Swapping side chains in a minibinder against FlgN

The target is the FlgN protein from Aliiroseovarius.

Target sequence: MTDQLTQLAVLAALQHDAAMAALARHNRDIEDLESCISDLRGLLYAAPASGSEDALPLSLASGHYGTWQRWVERELTKLNSDLARARAERDTFVRNARQAFGRKSATDALVCRAKQAKRTQARNRHEQSISQDPPGKNPLFF

Starting binder: MSKKKKRLSKKERKEYRKKRKKLYKKMDKAKNAEEYLNLSAEAIDVFLEQVDKDPEGTDEHVAEFMKYFPKGLDKSYEILKK

A model of the two together, with the target as the first chain:
């Protein structure tokens, strides 16, 4: 029984490791989305700063710049939607990790409880063996 | 003391046994380590719920759970190694 419980606790630990790895991968996906959004916003804001003295050349290219700006804004809308979805999904990954930790903690406690019961039982058998020794001798030696 | 802890009813015990048997059957048929791992997690969750609802019966619930737990536990440990 104790050996089987120990194997069960190891299995629960592996389940917890898998859930933590899945959460870590999901967090990396979120970070990647955040970085993409930040980079794209940076490109948008940087472009107007350089064109204040060259308004006429910028106006001549405004058809291409306007098309590019609309494409970037559509990409940002898509990426922000993906980010919101990923953040909502994160709650599921966190819940799964907490559940796996709780499972691991509970199985560890059962193993600990079984080990303590085994030690107590062994101590009681030793004390009974001493009390069953022949009368008149101190059993502490044997 | 008017509040006494409740033990699981005979019907509730039967329902937990039925859930456990169904999961063990699926675990025996699992095609890969990931499937086995997920099914075993579900089985452990059902078992822990039973223990939580009837803490005084914990030793009985452990014995019942482990008695028929699929023999693949040792092999799943090897399969789940990285």
């Amino acid at each position: 029984m104790t050996d089987q419980l120990t194997q069960l606790a190891v299995l629960a630990a592996l389940q917890h490791d898998a859930a933590m790895a899945a959460l870590a991968r999901h967090n990396r996906d979120i970070e990647d989305l955040e970085s993409c959004i930040s980079d794209l916003r940076g490109l948008l804001y940087a472009a107007p700063a350089s064109g204040s003295e060259d308004a006429l050349p910028l106006s001549l290219a405004s058809g291409h710049y306007g098309t590019w700006q609309r494409w970037v804004e559509r990409e940002l809308t898509k990426l922000n939607s993906d980010l919101a979805r990923a953040r909502a999904e994160r709650d599921t990954f966190v819940r799964n990790a907490r559940q796996a930790f709780g499972r691991k903690s509970a199985t560890d406690a059962l193993v600990c409880r079984a080990k303590q019961a085994k030690r107590t039982q062994a101590r009681n058998r030793h004390e009974q063996s001493i009390s069953q020794d022949p009368p008149g001798k101190n059993p502490l030696f044997f | 003391m008017s509040k006494k802890k409740k033990r699981l009813s005979k019907k509730e015990r039967k329902e937990y046994r039925k859930k456990r048997k169904k999961l063990y059957k699926k675990m025996d048929k699992a095609k890969n380590a990931e499937e086995y791992l997920n099914l075993s997690a579900e089985a452990i969750d059902v078992f822990l719920e039973q223990v939580d609802k009837d803490p005084e019966g914990t030793d009985e619930h452990v014995a019942e759970f482990m008695k028929y737990f699929p023999k693949g536990l040792d092999k799943s440990y090897e399969i789940l190694k990285k």

Every structure and effect on binding here is a computed best guess, not a measurement.

1. What does V62S do to the binder? Val62, in its third helix, rests against the target's Met1 and Leu5. Result: predicted affinity falls, and the starting design remains the current lead. The mutant cannot be placed reliably, perhaps because a small polar serine covers this greasy patch poorly.

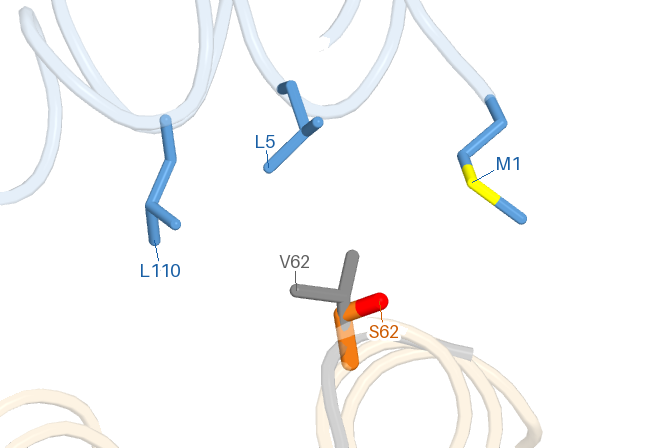
V62S overlaid on the earlier pose near Met1, Leu5 and Leu110, with the old side chain gray, the new one orange and target residues blue. Each close-up shows one of several predicted models, with close polar atoms joined by dashes; the text counts only contacts that most of the models share.

2. How does D45M/L73I fare? Asp45, in the binder's second helix, forms a salt bridge with the target's Arg103, while Leu73, in the third, touches Gln7 and Leu11. Result: the pair is predicted to destabilize the complex greatly. No trustworthy pose emerges. Methionine cannot pair with arginine's charge, though isoleucine's different branching may also matter.

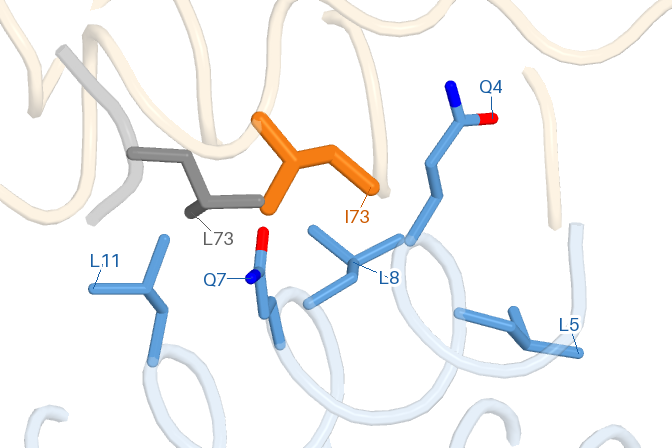
L73I near the target's Gln7, Leu8 and Leu11.

3. What about D45N/L48A? Both sites face the target's Arg103: Asp45 pairs with its charge, and Leu48 lies against it and Ala106. Result: predicted affinity is far lower. The binder's position becomes uncertain. Asparagine keeps aspartate's shape without its charge, and alanine removes most of leucine's bulk, so either could be responsible.

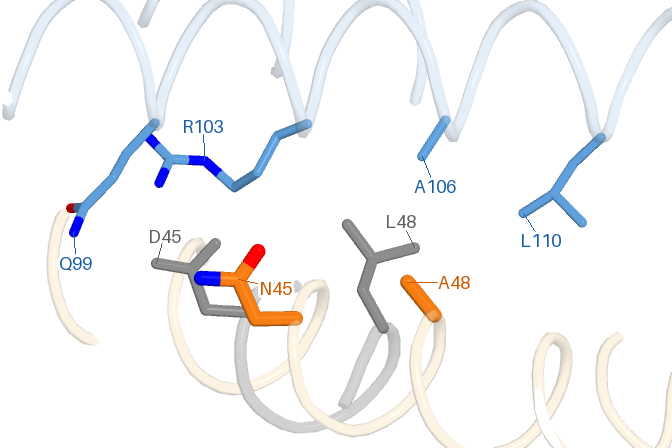
D45N/L48A near the target's Arg103 and Ala106.

4. What happens with L48S/D74Q? Leu48 covers the target's Arg103 and Ala106, whereas Asp74, in the third helix, has no consistent partner. Result: predicted affinity drops sharply. Again there is no dependable pose. Losing leucine's nonpolar surface is the likelier cause, although the swaps are not tested apart.

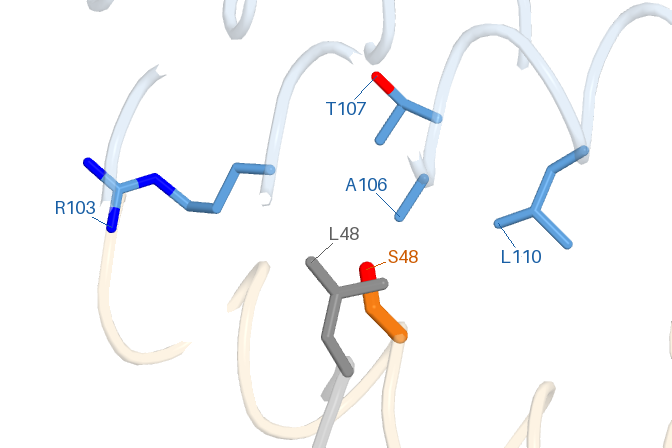
L48S near the target's Arg103, Ala106 and Leu110.

5. How does F65Y compare? Phe65, in the third helix, presses on the target's Leu8. Result: the swap is predicted to destabilize the complex. Tyr65 makes no lasting contact, although binder Ile44 picks up the target's Ala12. The added hydroxyl probably suits these nonpolar surroundings poorly.

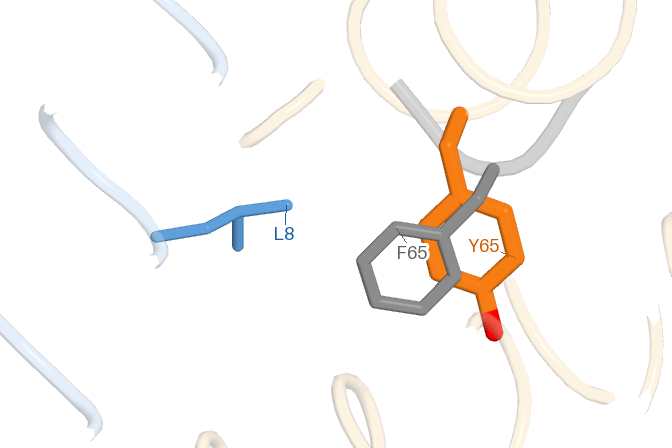
F65Y beside the target's Leu8.

6. What does I44S/D45G bring? Ile44 lies against the target's Leu8 and Arg103, next to the Asp45 salt bridge. Result: predicted affinity is much lower, so the starting design is still the current lead. The docking is unreliable. The pair removes both hydrophobic bulk and charge, and glycine may also loosen the helix.

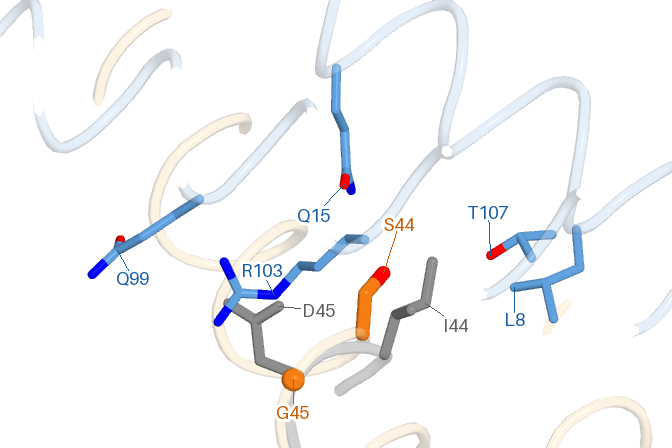
I44S/D45G near the target's Leu8 and Arg103.

7. What is the effect of Y68K? Tyr68 sits in the third helix with no regular target contact. Result: predicted affinity rises, and this mutant becomes the current lead. Lys68 has no steady partner either, though binder Ala41 now nestles against the target's Arg103. The contacts offer no direct explanation for the gain.

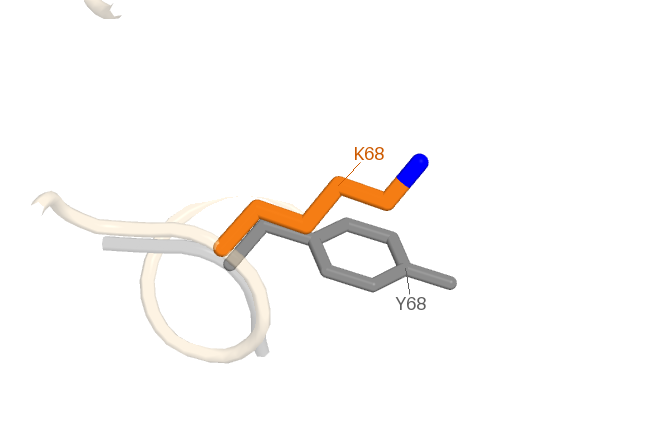
Y68K, with no target residue close enough to draw.

8. How does L37Q play out? In the current lead, Leu37 of the second helix touches the target's Leu14, and its backbone hydrogen-bonds to Gln15. Result: predicted affinity is lower, and the swap is dropped. Gln37 only grazes Gln15, suggesting that a polar amide cannot replace leucine's grip on Leu14.

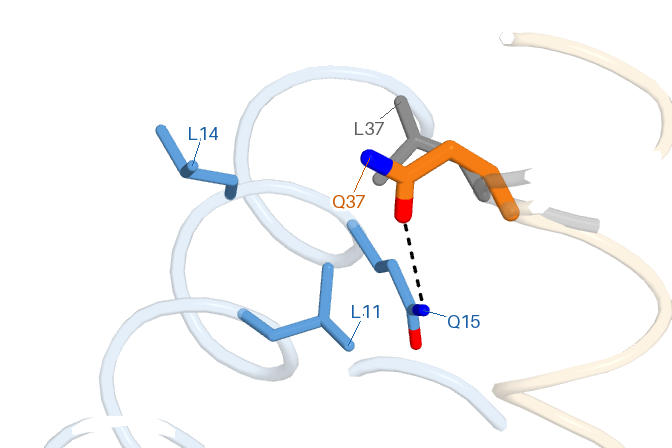
L37Q near the target's Leu11, Leu14 and Gln15.

9. What comes of S40W/T58Q? Ser40, in the second helix, hydrogen-bonds to the target's Gln15, and Thr58, in the third, leans on Arg113. Result: the pair is predicted to destabilize the complex severely. Trp40 meets the target's Leu11 instead, while Gln58 touches Leu110 and hydrogen-bonds to Arg113. Binder Ala41 loses its hold on Arg103, so the bulky tryptophan may be displacing the second helix.

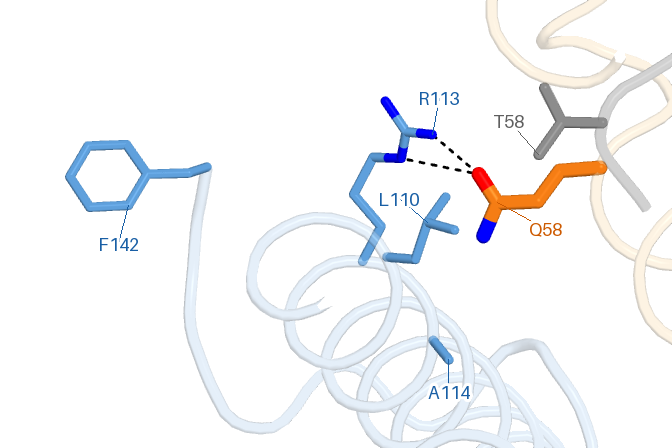
T58Q near the target's Leu110 and Arg113.

10. What about A41Y/D45E? Ala41 fits against the target's Gln15 and Arg103 and hydrogen-bonds to the latter through its backbone. Asp45 supplies the salt bridge. Result: predicted affinity falls steeply, leaving the Y68K design in front. No credible pose is found. Tyrosine may be too large here, and glutamate, though still negative, may reach too far.

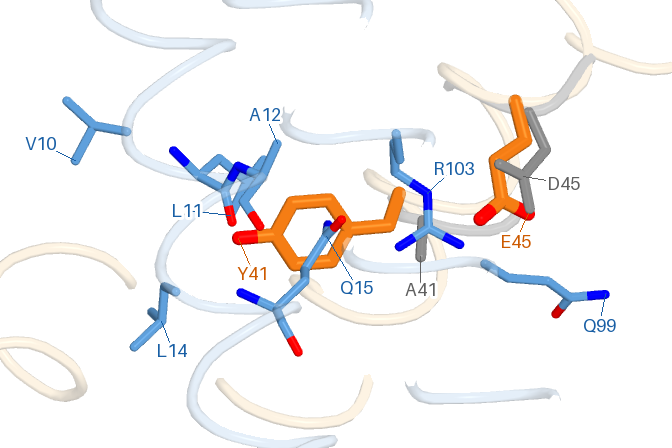
A41Y/D45E overlaid on the earlier pose near the target's Gln15 and Arg103.

11. How does V62S/Y77L do? Val62 touches the target's Met1 and Leu5, while Tyr77, late in the third helix, has no steady contact in the current lead. Result: the pair is predicted to stabilize the complex, and both swaps carry forward. Ser62 only brushes its old partners, but Leu77 settles onto the target's Val10 and Leu11. Binder Leu73, Ser76 and Leu80 gain contacts, while Ser40 and Ala41 lose their hydrogen bonds. Since V62S alone was unfavorable, leucine's fit is the likelier source of the gain, though Y77L is never tested by itself.

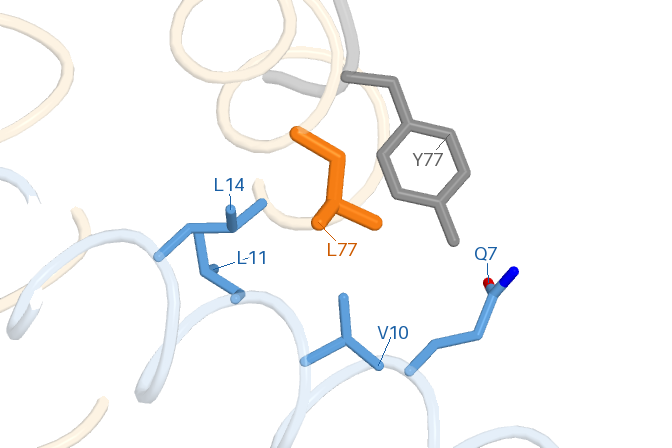
Y77L near the target's Val10 and Leu11, with the old binder overlaid on the new pose.

12. What does G72Y/L73N change? Gly72, in the third helix, has no regular partner, and Leu73 lies across the target's Gln7, Leu8 and Leu11. Result: predicted affinity is higher, making this the current lead. Asn73 hydrogen-bonds to the backbone of the target's Gln7 and still touches Leu11, while Tyr72 makes no lasting contact. Binder Ser40 regains its bond to Gln15, and Phe69 meets Leu11. Asparagine's hydrogen bond may help, as may a firmer helix without glycine.

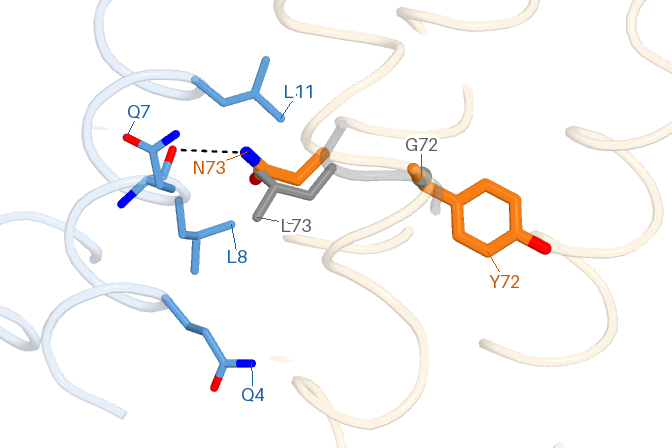
G72Y/L73N near the target's Gln7, Leu8 and Leu11.

13. What happens with D59P? Asp59, early in the third helix, forms a salt bridge with the target's Arg113. Result: predicted affinity is essentially unchanged, and the current lead stays. Pro59 has no steady partner, so the bridge appears dispensable. Proline is also often tolerated near the start of a helix.

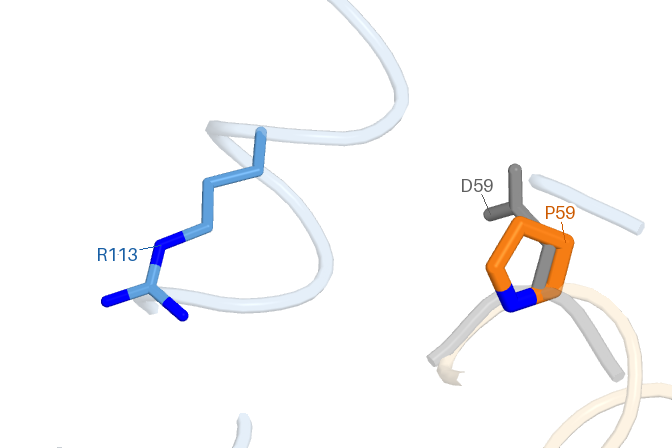
D59P beside the target's Arg113.

14. How does P70S/L77F compare? Pro70, in the third helix, just skims the target's Gln4, and Leu77 sits on Val10 and Leu11. Result: predicted affinity falls, so neither swap is kept. Ser70 loses touch, and Phe77 keeps Val10 but trades Leu11 for Leu14. Binder Ile44 slips off Leu11, and Met66 off Met1 and Leu5. The ring may shift the helix, but so might removing proline.

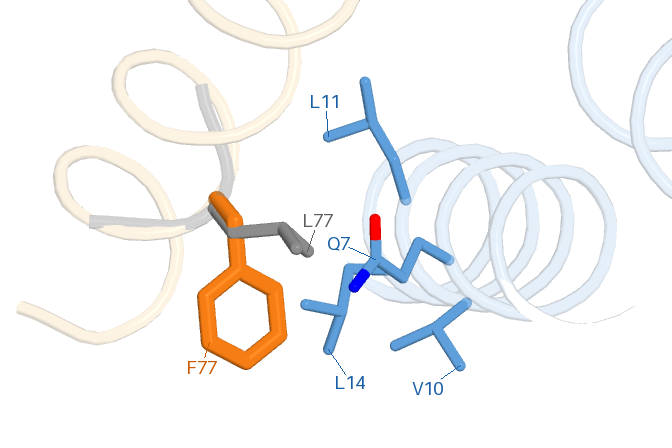
L77F near the target's Val10, Leu11 and Leu14.

15. What does S62Y/L77Y do? Ser62 makes glancing contact with the target's Met1 and Leu5, while Leu77 covers Val10 and Leu11. Result: the pair is predicted to destabilize the complex strongly and is discarded. Tyr62 meets the target's Gln4 and Leu5, hydrogen-bonding to the Leu5 backbone, and Tyr77 lies on Val10 and Leu14. Binder Thr58 and Asp59 let go of Arg113, and Met66 of Met1. The large rings may lever the third helix out of position.

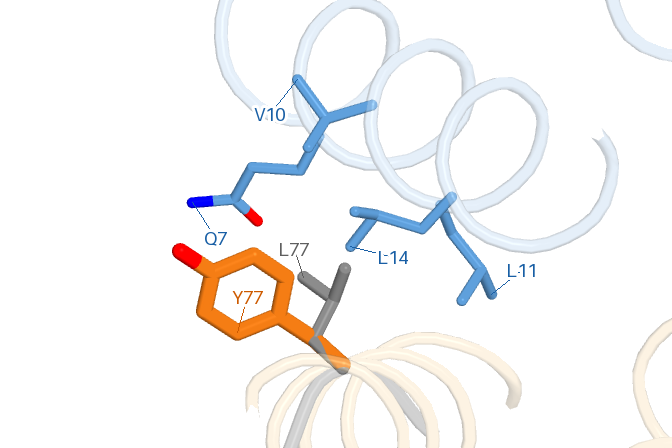
L77Y near the target's Val10, Leu11 and Leu14.

16. How does T58W/A63V fare? Early in the third helix, Thr58 rests on the target's Arg113, and Ala63 grazes Met1. Result: predicted affinity holds about level, and the current lead stands. Trp58 spreads over the target's Leu110, Arg113, Ala114 and Ala117, and Val63 presses on Met1. Binder Pro55 gains a backbone hydrogen bond to Arg113, while Asp59 loses its salt bridge. Extra coverage here seems to add little overall.

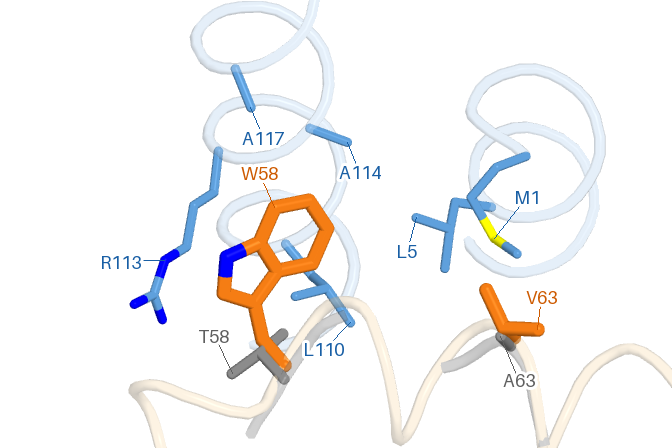
T58W/A63V near the target's Met1, Leu110, Arg113, Ala114 and Ala117.

17. What is the effect of A63G? Ala63 lies just within reach of the target's Met1. Result: predicted affinity stays about the same, and the swap is not adopted. Gly63 makes similarly faint contact, suggesting that the methyl group contributes little.

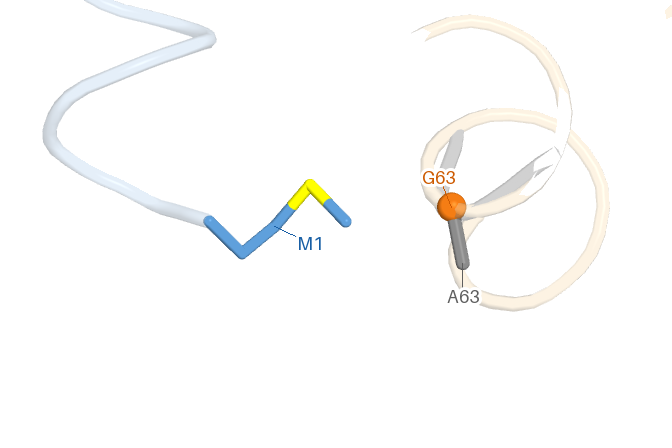
A63G beside the target's Met1.

The best design overall is mutant 12, which carries V62S/Y68K/G72Y/L73N/Y77L. Its predicted affinity is far higher than the starting binder's, and its interface is modelled with confidence.

Final binder: MSKKKKRLSKKERKEYRKKRKKLYKKMDKAKNAEEYLNLSAEAIDVFLEQVDKDPEGTDEHSAEFMKKFPKYNDKSLEILKK

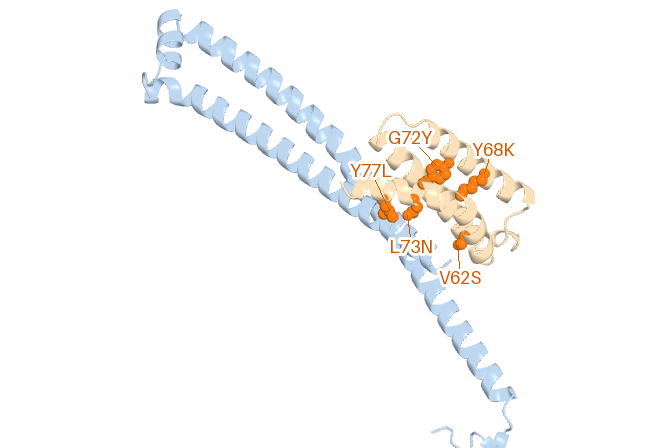
The final complex, with the target pale blue, the binder pale orange and side chains that differ from the start as orange spheres.

So what does FlgN want from a binder? The predictions favor hydrophobic side chains along the target's Leu5, Leu8, Val10, Leu11 and Leu14, supplied by binder Ile44, Phe47, Phe65, Met66, Phe69, Leu77 and Leu80. They prefer phenylalanine to tyrosine at 65 and leucine to glutamine at 37. At 77, leucine appears better than an aromatic ring, though that evidence comes from paired swaps.

Around the target's Arg103, they favor keeping the binder's small Ala41, negative Asp45 and nonpolar Ile44 and Leu48. Every mutant altering this cluster has far lower predicted affinity, although each carries two swaps. Compact polar residues seem to suit binder positions 40 and 73, where serine hydrogen-bonds to the target's Gln15 and asparagine to the Gln7 backbone. Lys68 is favored too, for reasons the contacts do not reveal.

Binder positions 58, 59 and 63 look tolerant, with little predicted reward for more contact. The models argue against stripping charge or hydrophobic cover from around Arg103, and suggest caution with large rings at binder positions 40, 41, 62 and 77.